The target was the clostridial ribosomal silencing factor RsfS: MIFEPRALVKVAVNAAEGKKATDITVLDIRKLSIIADYFVICSGRSSVHVQAVAREIMEAVEKETALQPRREGMREGRWVLLDYGDVVVHVFQEPERQFYNLERLWGDAPVVGMPVNL

The starting binder was a 124-residue nanobody: QVQLQESGGGLVQAGGSLRLSCTTSGFTIPTYVLSWFRQAPGEEREFVGEINGSQGPTRYADSVKGRFTISRDNAKNTFYLQMNSLKTEDTAVYYCARPPRWGPPTGLEHYGPWGQGTQVTVSS

In silico complex, binder last:
Amino acid sequence: MIFEPRALVKVAVNAAEGKKATDITVLDIRKLSIIADYFVICSGRSSVHVQAVAREIMEAVEKETALQPRREGMREGRWVLLDYGDVVVHVFQEPERQFYNLERLWGDAPVVGMPVNL
Amino acid sequence: QVQLQESGGGLVQAGGSLRLSCTTSGFTIPTYVLSWFRQAPGEEREFVGEINGSQGPTRYADSVKGRFTISRDNAKNTFYLQMNSLKTEDTAVYYCARPPRWGPPTGLEHYGPWGQGTQVTVSS
Repeated sequence: MIFEPRALVKVAVNAAEGKKATDITVLDIRKLSIIADYFVICSGRSSVHVQAVAREIMEAVEKETALQPRREGMREGRWVLLDYGDVVVHVFQEPERQFYNLERLWGDAPVVGMPVNL
Repeated sequence: QVQLQESGGGLVQAGGSLRLSCTTSGFTIPTYVLSWFRQAPGEEREFVGEINGSQGPTRYADSVKGRFTISRDNAKNTFYLQMNSLKTEDTAVYYCARPPRWGPPTGLEHYGPWGQGTQVTVSS
């Protein structure tokens, strides 16, 4: 079953808000890459909080869609990636978020064309 | 194809300085993130540091903090690793590599492409 990407974004955002994630930002990357349609980016206060936010998102998305993500970084709780294909969720501790600054790389970077290099 | 090439390695005495270069090519857009690694004989590749963006930020392994600095020259598509106060323990082949474009770098298998490496030998 294919779930509409904007609806998945809403489920993820609502779950993140419910678990007190901060600075929740959605990037529309459809014009920048074929990798995904949207990034959902948010912050947690600690490794435990990041893990809890990520877990809440996974539970909410599974309940609504039965989807499971490819996930990375859960053990460390510094930057957790939940990859649902069309929607990719990023849960950061703030120092990692500031270092990687995905909003700049994908939104404001002075780029020519796509970031994909085949 | 994306390609990375390290250069600037050589023999230097302890306490000396050396600057390595990583020239990037084949990118359709300028990369803003680059990592440096090193590998001593018989060891696994060790993270040295990385830079995000033309102005930074940067971060470094504890073993090199305060001695090594990463910078970028956008006009030349080149990243630099300035190594000061070199120690014999810094002897290694140094590599540059691109971290994952959009995911956490949780292991060496997520990095690529890699350069071929440049040898740095620090004599006592």

The site combined a helical stretch of the target, bearing E96, F99, Y100 and L105, with a strand surface bearing F39, E72, W79 and L81. The binder's CDR2 gathered around target F99 and Y100, where its N52 hydrogen-bonded to the backbone and its R59 also formed a salt bridge with target E96. In CDR3, binder W102 lay against target I35 and F39, while binder P104 and P105 met the ring of target W79.

Residues are numbered sequentially along each chain, not by an antibody scheme. All mutations were in the binder, and each variant was compared with the best design so far, called the reference. However plausible, the structures and binding effects described here were computed, not measured.

The T58V variant was predicted to bind about as well as the starting design, which remained the reference. This CDR2 threonine had only grazed target F99. The variant could not be placed reliably, so the valine's contacts were uncertain.

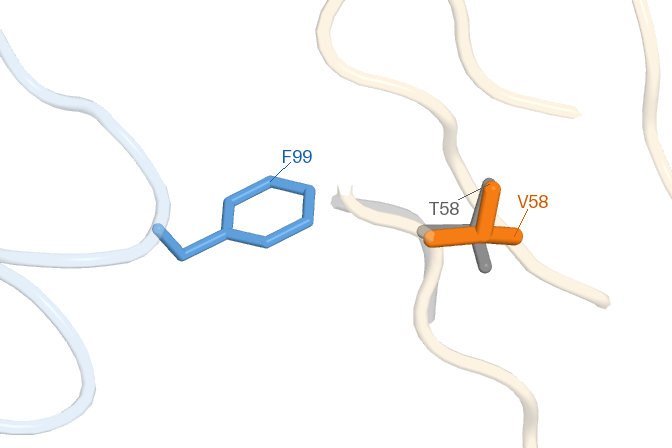
Binder T58V beside target F99, with the old side chain gray, the new one orange and the target blue. Throughout, dashed lines are the polar contacts of just the one model drawn; the text counts only contacts that most of the models share.

T31F+G103I was computed to stabilize binding and became the reference. In CDR3, G103 had only brushed target W79 and L81, whereas isoleucine rested against L81, a natural pairing of aliphatic side chains. Position 31 in CDR1 made no consistent contact before or after. The contacts pointed to the isoleucine, but neither mutation was tested alone.

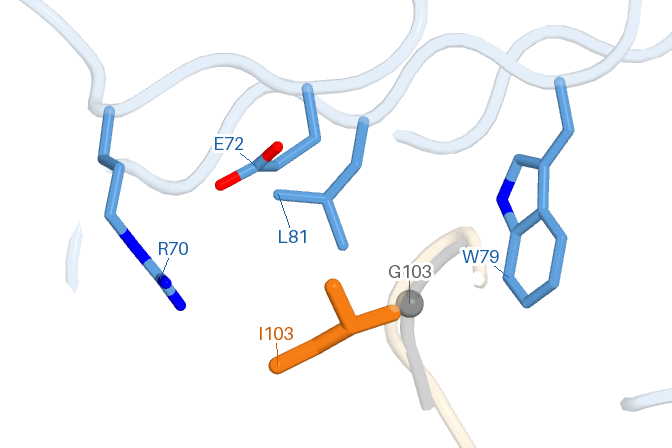
Binder G103I with target R70, E72, W79 and L81.

With R59P, predicted binding suffered greatly. In the model of the reference, this CDR2 arginine lay against target F99; the variant had no dependable placement. Proline lacks arginine's reach and charge and also constrains the backbone, any of which might have mattered.

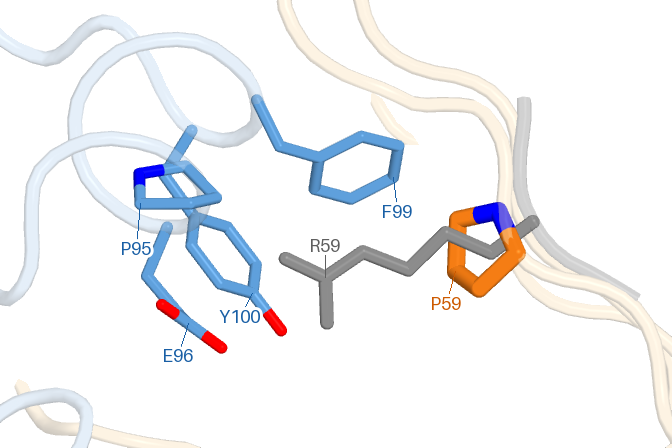
Binder R59P, laid onto the earlier design's pose, with target P95, E96, F99 and Y100.

P100R against the reference was a predicted tie. Neither side chain at this CDR3 position engaged the target consistently. Nearby, binder W102 lost contact with target L81 and V88, without an evident net cost.

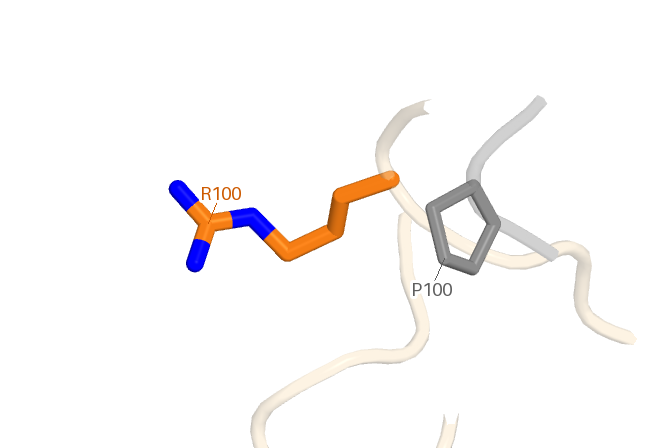
Binder P100R, with no target residue close enough to be drawn.

The R59V variant was predicted to bind far worse. Where arginine had met target F99, valine left the binder's position unresolved. Valine is much easier on a backbone than proline, so the loss of arginine itself seemed the likelier cause in both variants.

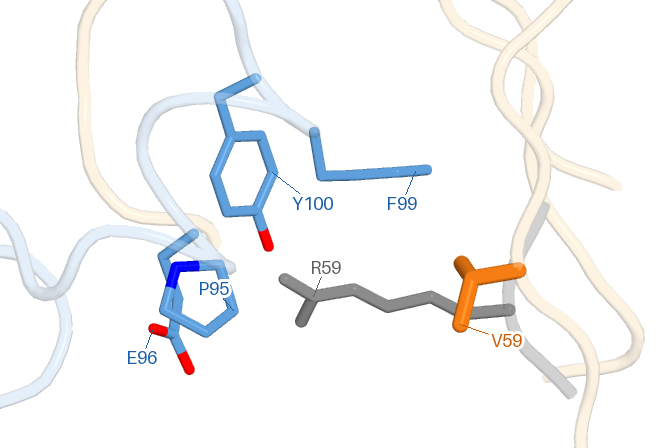
Binder R59V with target P95, E96, F99 and Y100.

I103M+P104W was computed to be strongly destabilizing for binding. Binder I103 had rested on target L81, and P104 had fitted against target E72, W79 and L81; neither replacement could be located with confidence. Tryptophan may have been too bulky for the proline's place, although methionine could have shared the blame.

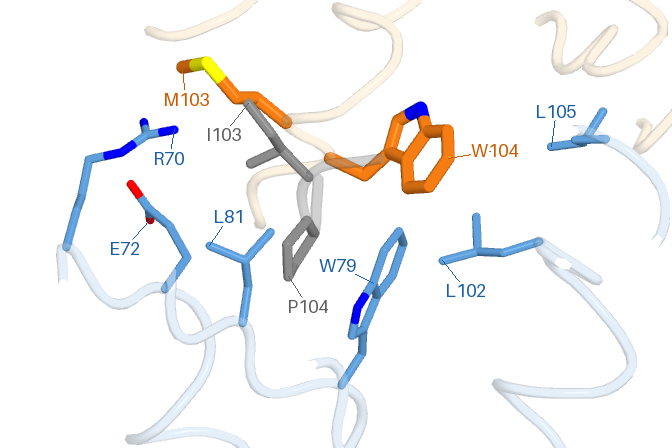
Binder I103M+P104W, laid onto the earlier design's pose, with target R70, E72, W79, L81, L102 and L105.

With T58F+P105N, modelled binding fell sharply. Binder T58 had been marginal to target F99, but P105 had lain against target W79 and Y100, and the variant yielded no trustworthy arrangement. Proline stacks well on aromatic rings, so polar asparagine plausibly suited this spot less, though its effect was not separated from that of T58F.

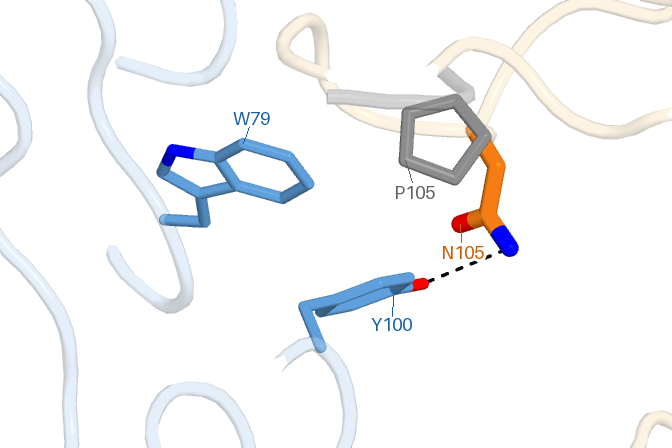
Binder P105N with target W79 and Y100.

P57A held a large predicted advantage over the reference and replaced it. Alanine kept the CDR2 contact with target F99, and the gains appeared elsewhere. Binder Q55 hydrogen-bonded to the backbone of target F99, while binder R101 bonded to the backbone of target L105 and leaned on target W106. Removing the proline ring may have let the loops settle more closely.

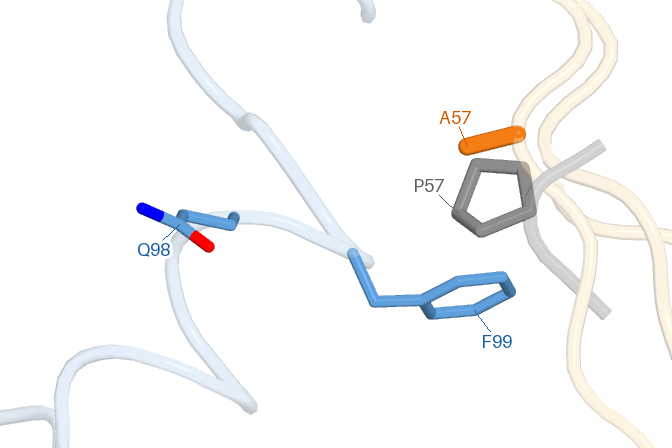
Binder P57A with target Q98 and F99.

The A57V variant was expected to bind far worse. Alanine had sat against target F99, whereas valine gave no reliable model of the complex. Since both proline and valine fared worse than alanine, the position appeared to have room only for a small side chain.

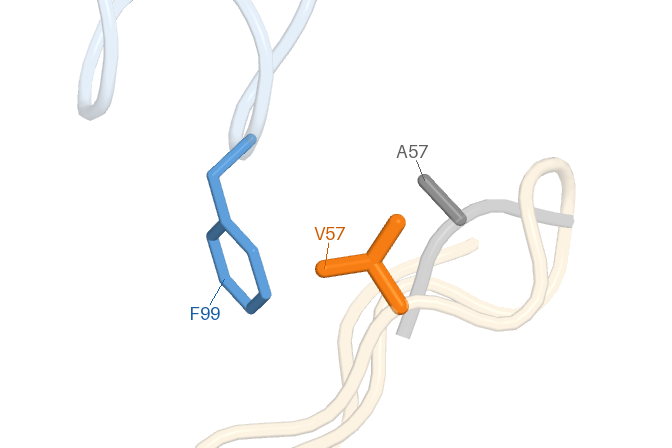
Binder A57V beside target F99.

S54N was computed to destabilize binding. Serine and asparagine at this CDR2 position both lay against target R104, so the contacts did not explain the loss.

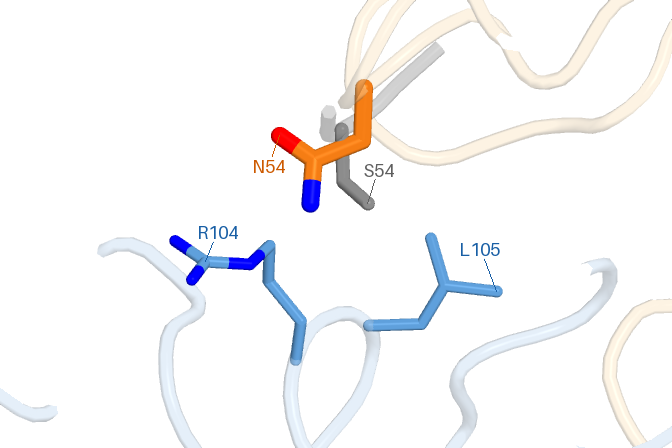
Binder S54N with target R104 and L105.

With Q55T, predicted binding improved, and the variant became the reference. In CDR2, threonine gave up glutamine's hydrogen bond to the backbone of target F99, but kept contact with target R104 and added N101. Neighboring binder S54 gained a hydrogen bond to the R104 backbone, suggesting that the shorter side chain let the loop fit this stretch better.

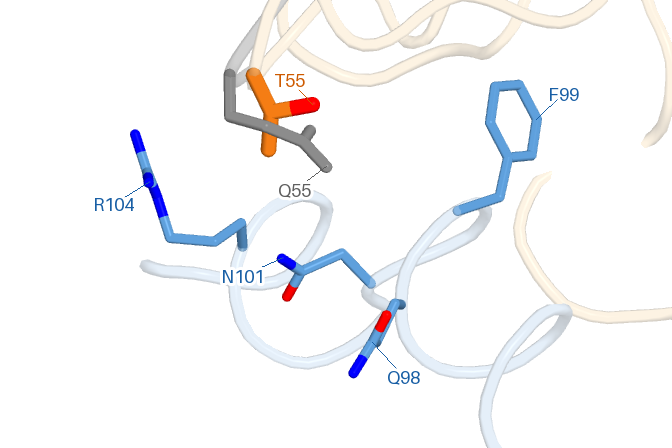
Binder Q55T with target Q98, F99, N101 and R104.

Between P30I+S54D and the reference, the predicted advantage lay heavily with the reference. In CDR1, position 30 lost a faint contact with target L105. Aspartate formed a salt bridge with target R104, but lacked serine's bond to that residue's backbone and its contact with L105. Binder N52 also lost its bond to the backbone of target Y100, and binder T55 parted from target N101 and R104. The new charge pair apparently could not repay these losses, whichever mutation caused them.

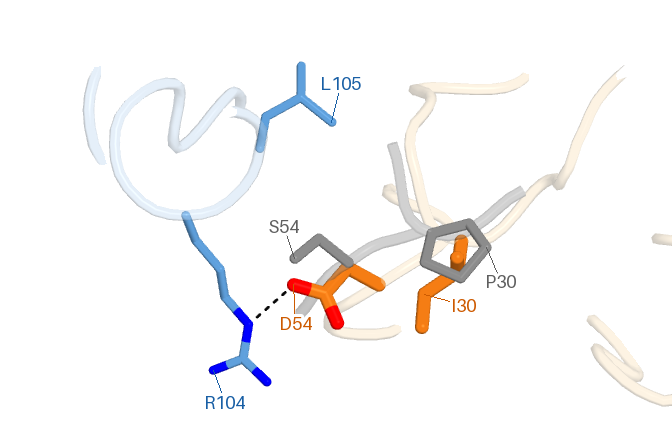
Binder P30I+S54D with target R104 and L105.

The R59G variant was predicted to bind far worse. In this reference, arginine formed a salt bridge with target E96, lay along F99 and Y100, and hydrogen-bonded to Y100. Glycine retained only a trace of contact with F99. An acid beside aromatic rings suits a long, positively charged side chain, which probably explained the cost of every replacement tried here.

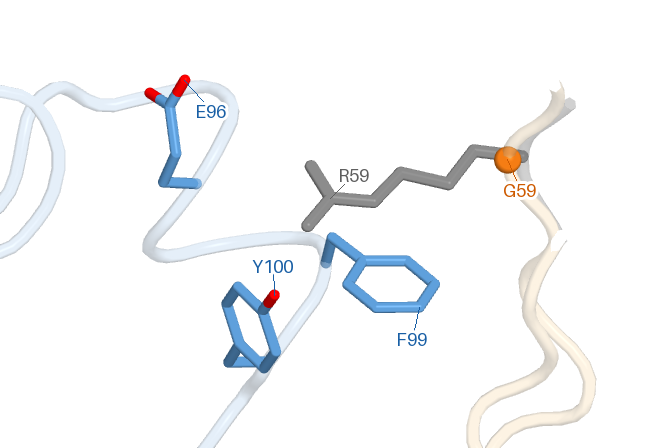
Binder R59G with target E96, F99 and Y100.

T106L was neutral for computed binding. This CDR3 threonine had skimmed target E72, G73 and E76. Leucine made fuller contact with E72, but binder W102 lost contact with target W106, and the two effects may have cancelled.

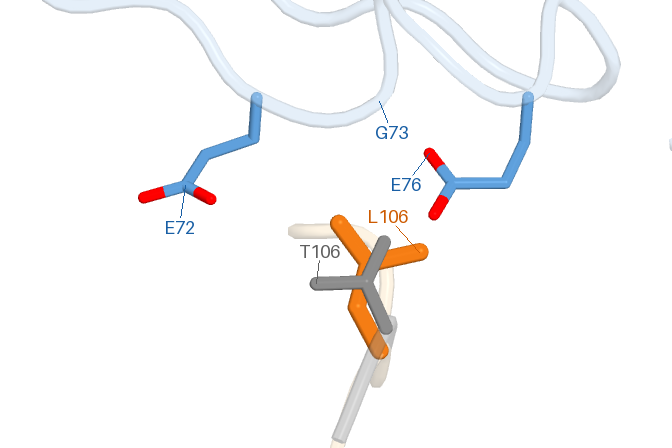
Binder T106L with target E72, G73 and E76.

With R101L, predicted binding suffered severely. The CDR3 arginine had hydrogen-bonded to the backbone of target L105, and had both lain against target W106 and bonded to it through its own backbone. Leucine only grazed target L102, L105 and W106, and binder S54 lost its hold on target R104 and L105. The arginine thus seemed to help seat CDR2 as well as its own loop.

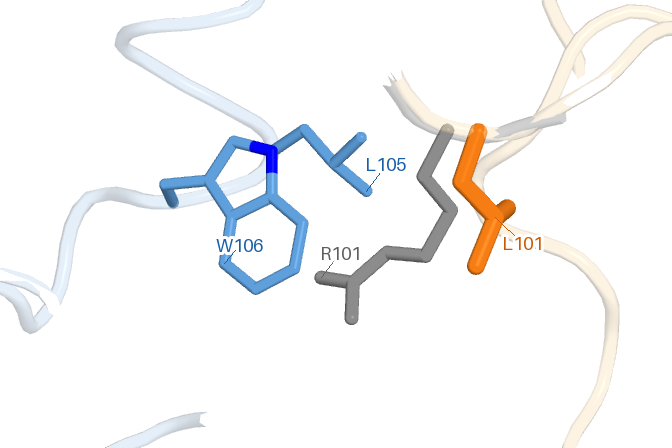
Binder R101L with target L105 and W106.

F31S+S54Q tied with the reference in predicted binding. Binder position 31 stayed peripheral, keeping a light touch on target L105 and losing one on D108. Glutamine lacked serine's hydrogen bond to the backbone of target R104 but preserved contact with both R104 and L105. Unless F31S compensated, that bond was dispensable, and size alone could not explain the preferences at position 54.

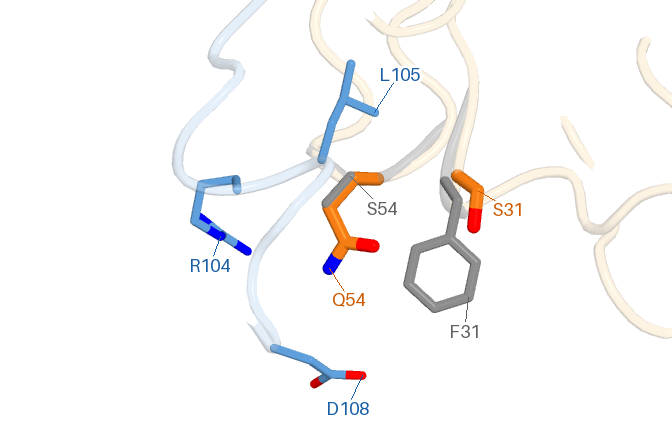
Binder F31S+S54Q with target R104, L105 and D108.

The P30K variant was predicted to bind about as well as the reference. Proline and lysine alike made only glancing contact with target L105, consistent with a CDR1 position at the rim of the interface.

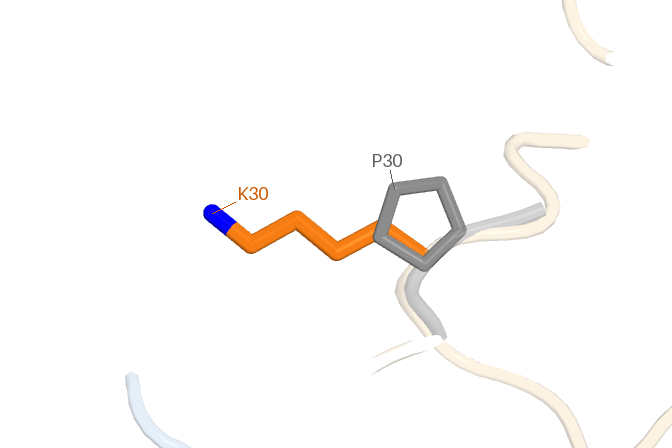
Binder P30K, with no target residue close enough to be drawn.

The best design overall carried T31F+Q55T+P57A+G103I, had a confidently modelled interface, and was predicted to bind far better than the start: QVQLQESGGGLVQAGGSLRLSCTTSGFTIPFYVLSWFRQAPGEEREFVGEINGSTGATRYADSVKGRFTISRDNAKNTFYLQMNSLKTEDTAVYYCARPPRWIPPTGLEHYGPWGQGTQVTVSS

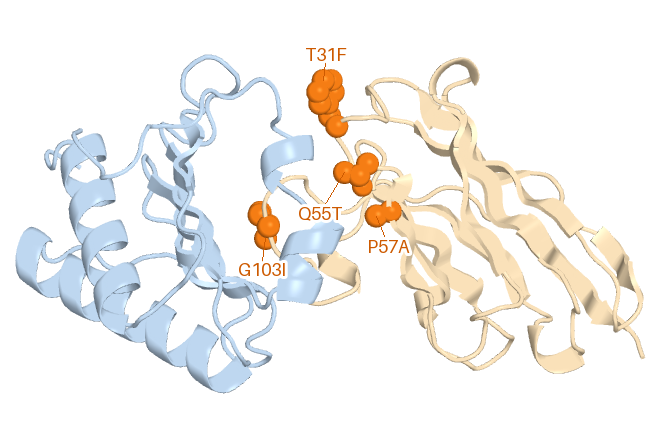
The whole final complex, with the target pale blue, the binder pale orange and the side chains that differ from the start as orange spheres.

Taken together, the predictions favored a binder that held target F99 and Y100 with CDR2 and covered the neighboring hydrophobic strand surface with CDR3. They favored arginine at binder position 59, to span target E96 and the aromatic pair, and at 101, to engage target L105 and W106. In CDR2, the preferred residues were a small alanine at 57, threonine at 55 and serine, or possibly glutamine, at 54, with N52 bonding to the target backbone. In CDR3, a nonpolar run of W102, I103, P104 and P105 covered the patch around target W79 and L81. The case for binder N52 and W102 rested on contacts alone, and that for positions 103 to 105 on paired mutations.

The predictions disfavored replacing either arginine, using proline or valine at binder position 57, and placing asparagine at 54. They also went against the pairs containing S54D, P104W or P105N. At the margins of the interface, P30K, T58V, P100R and T106L were tolerated but brought no predicted gain.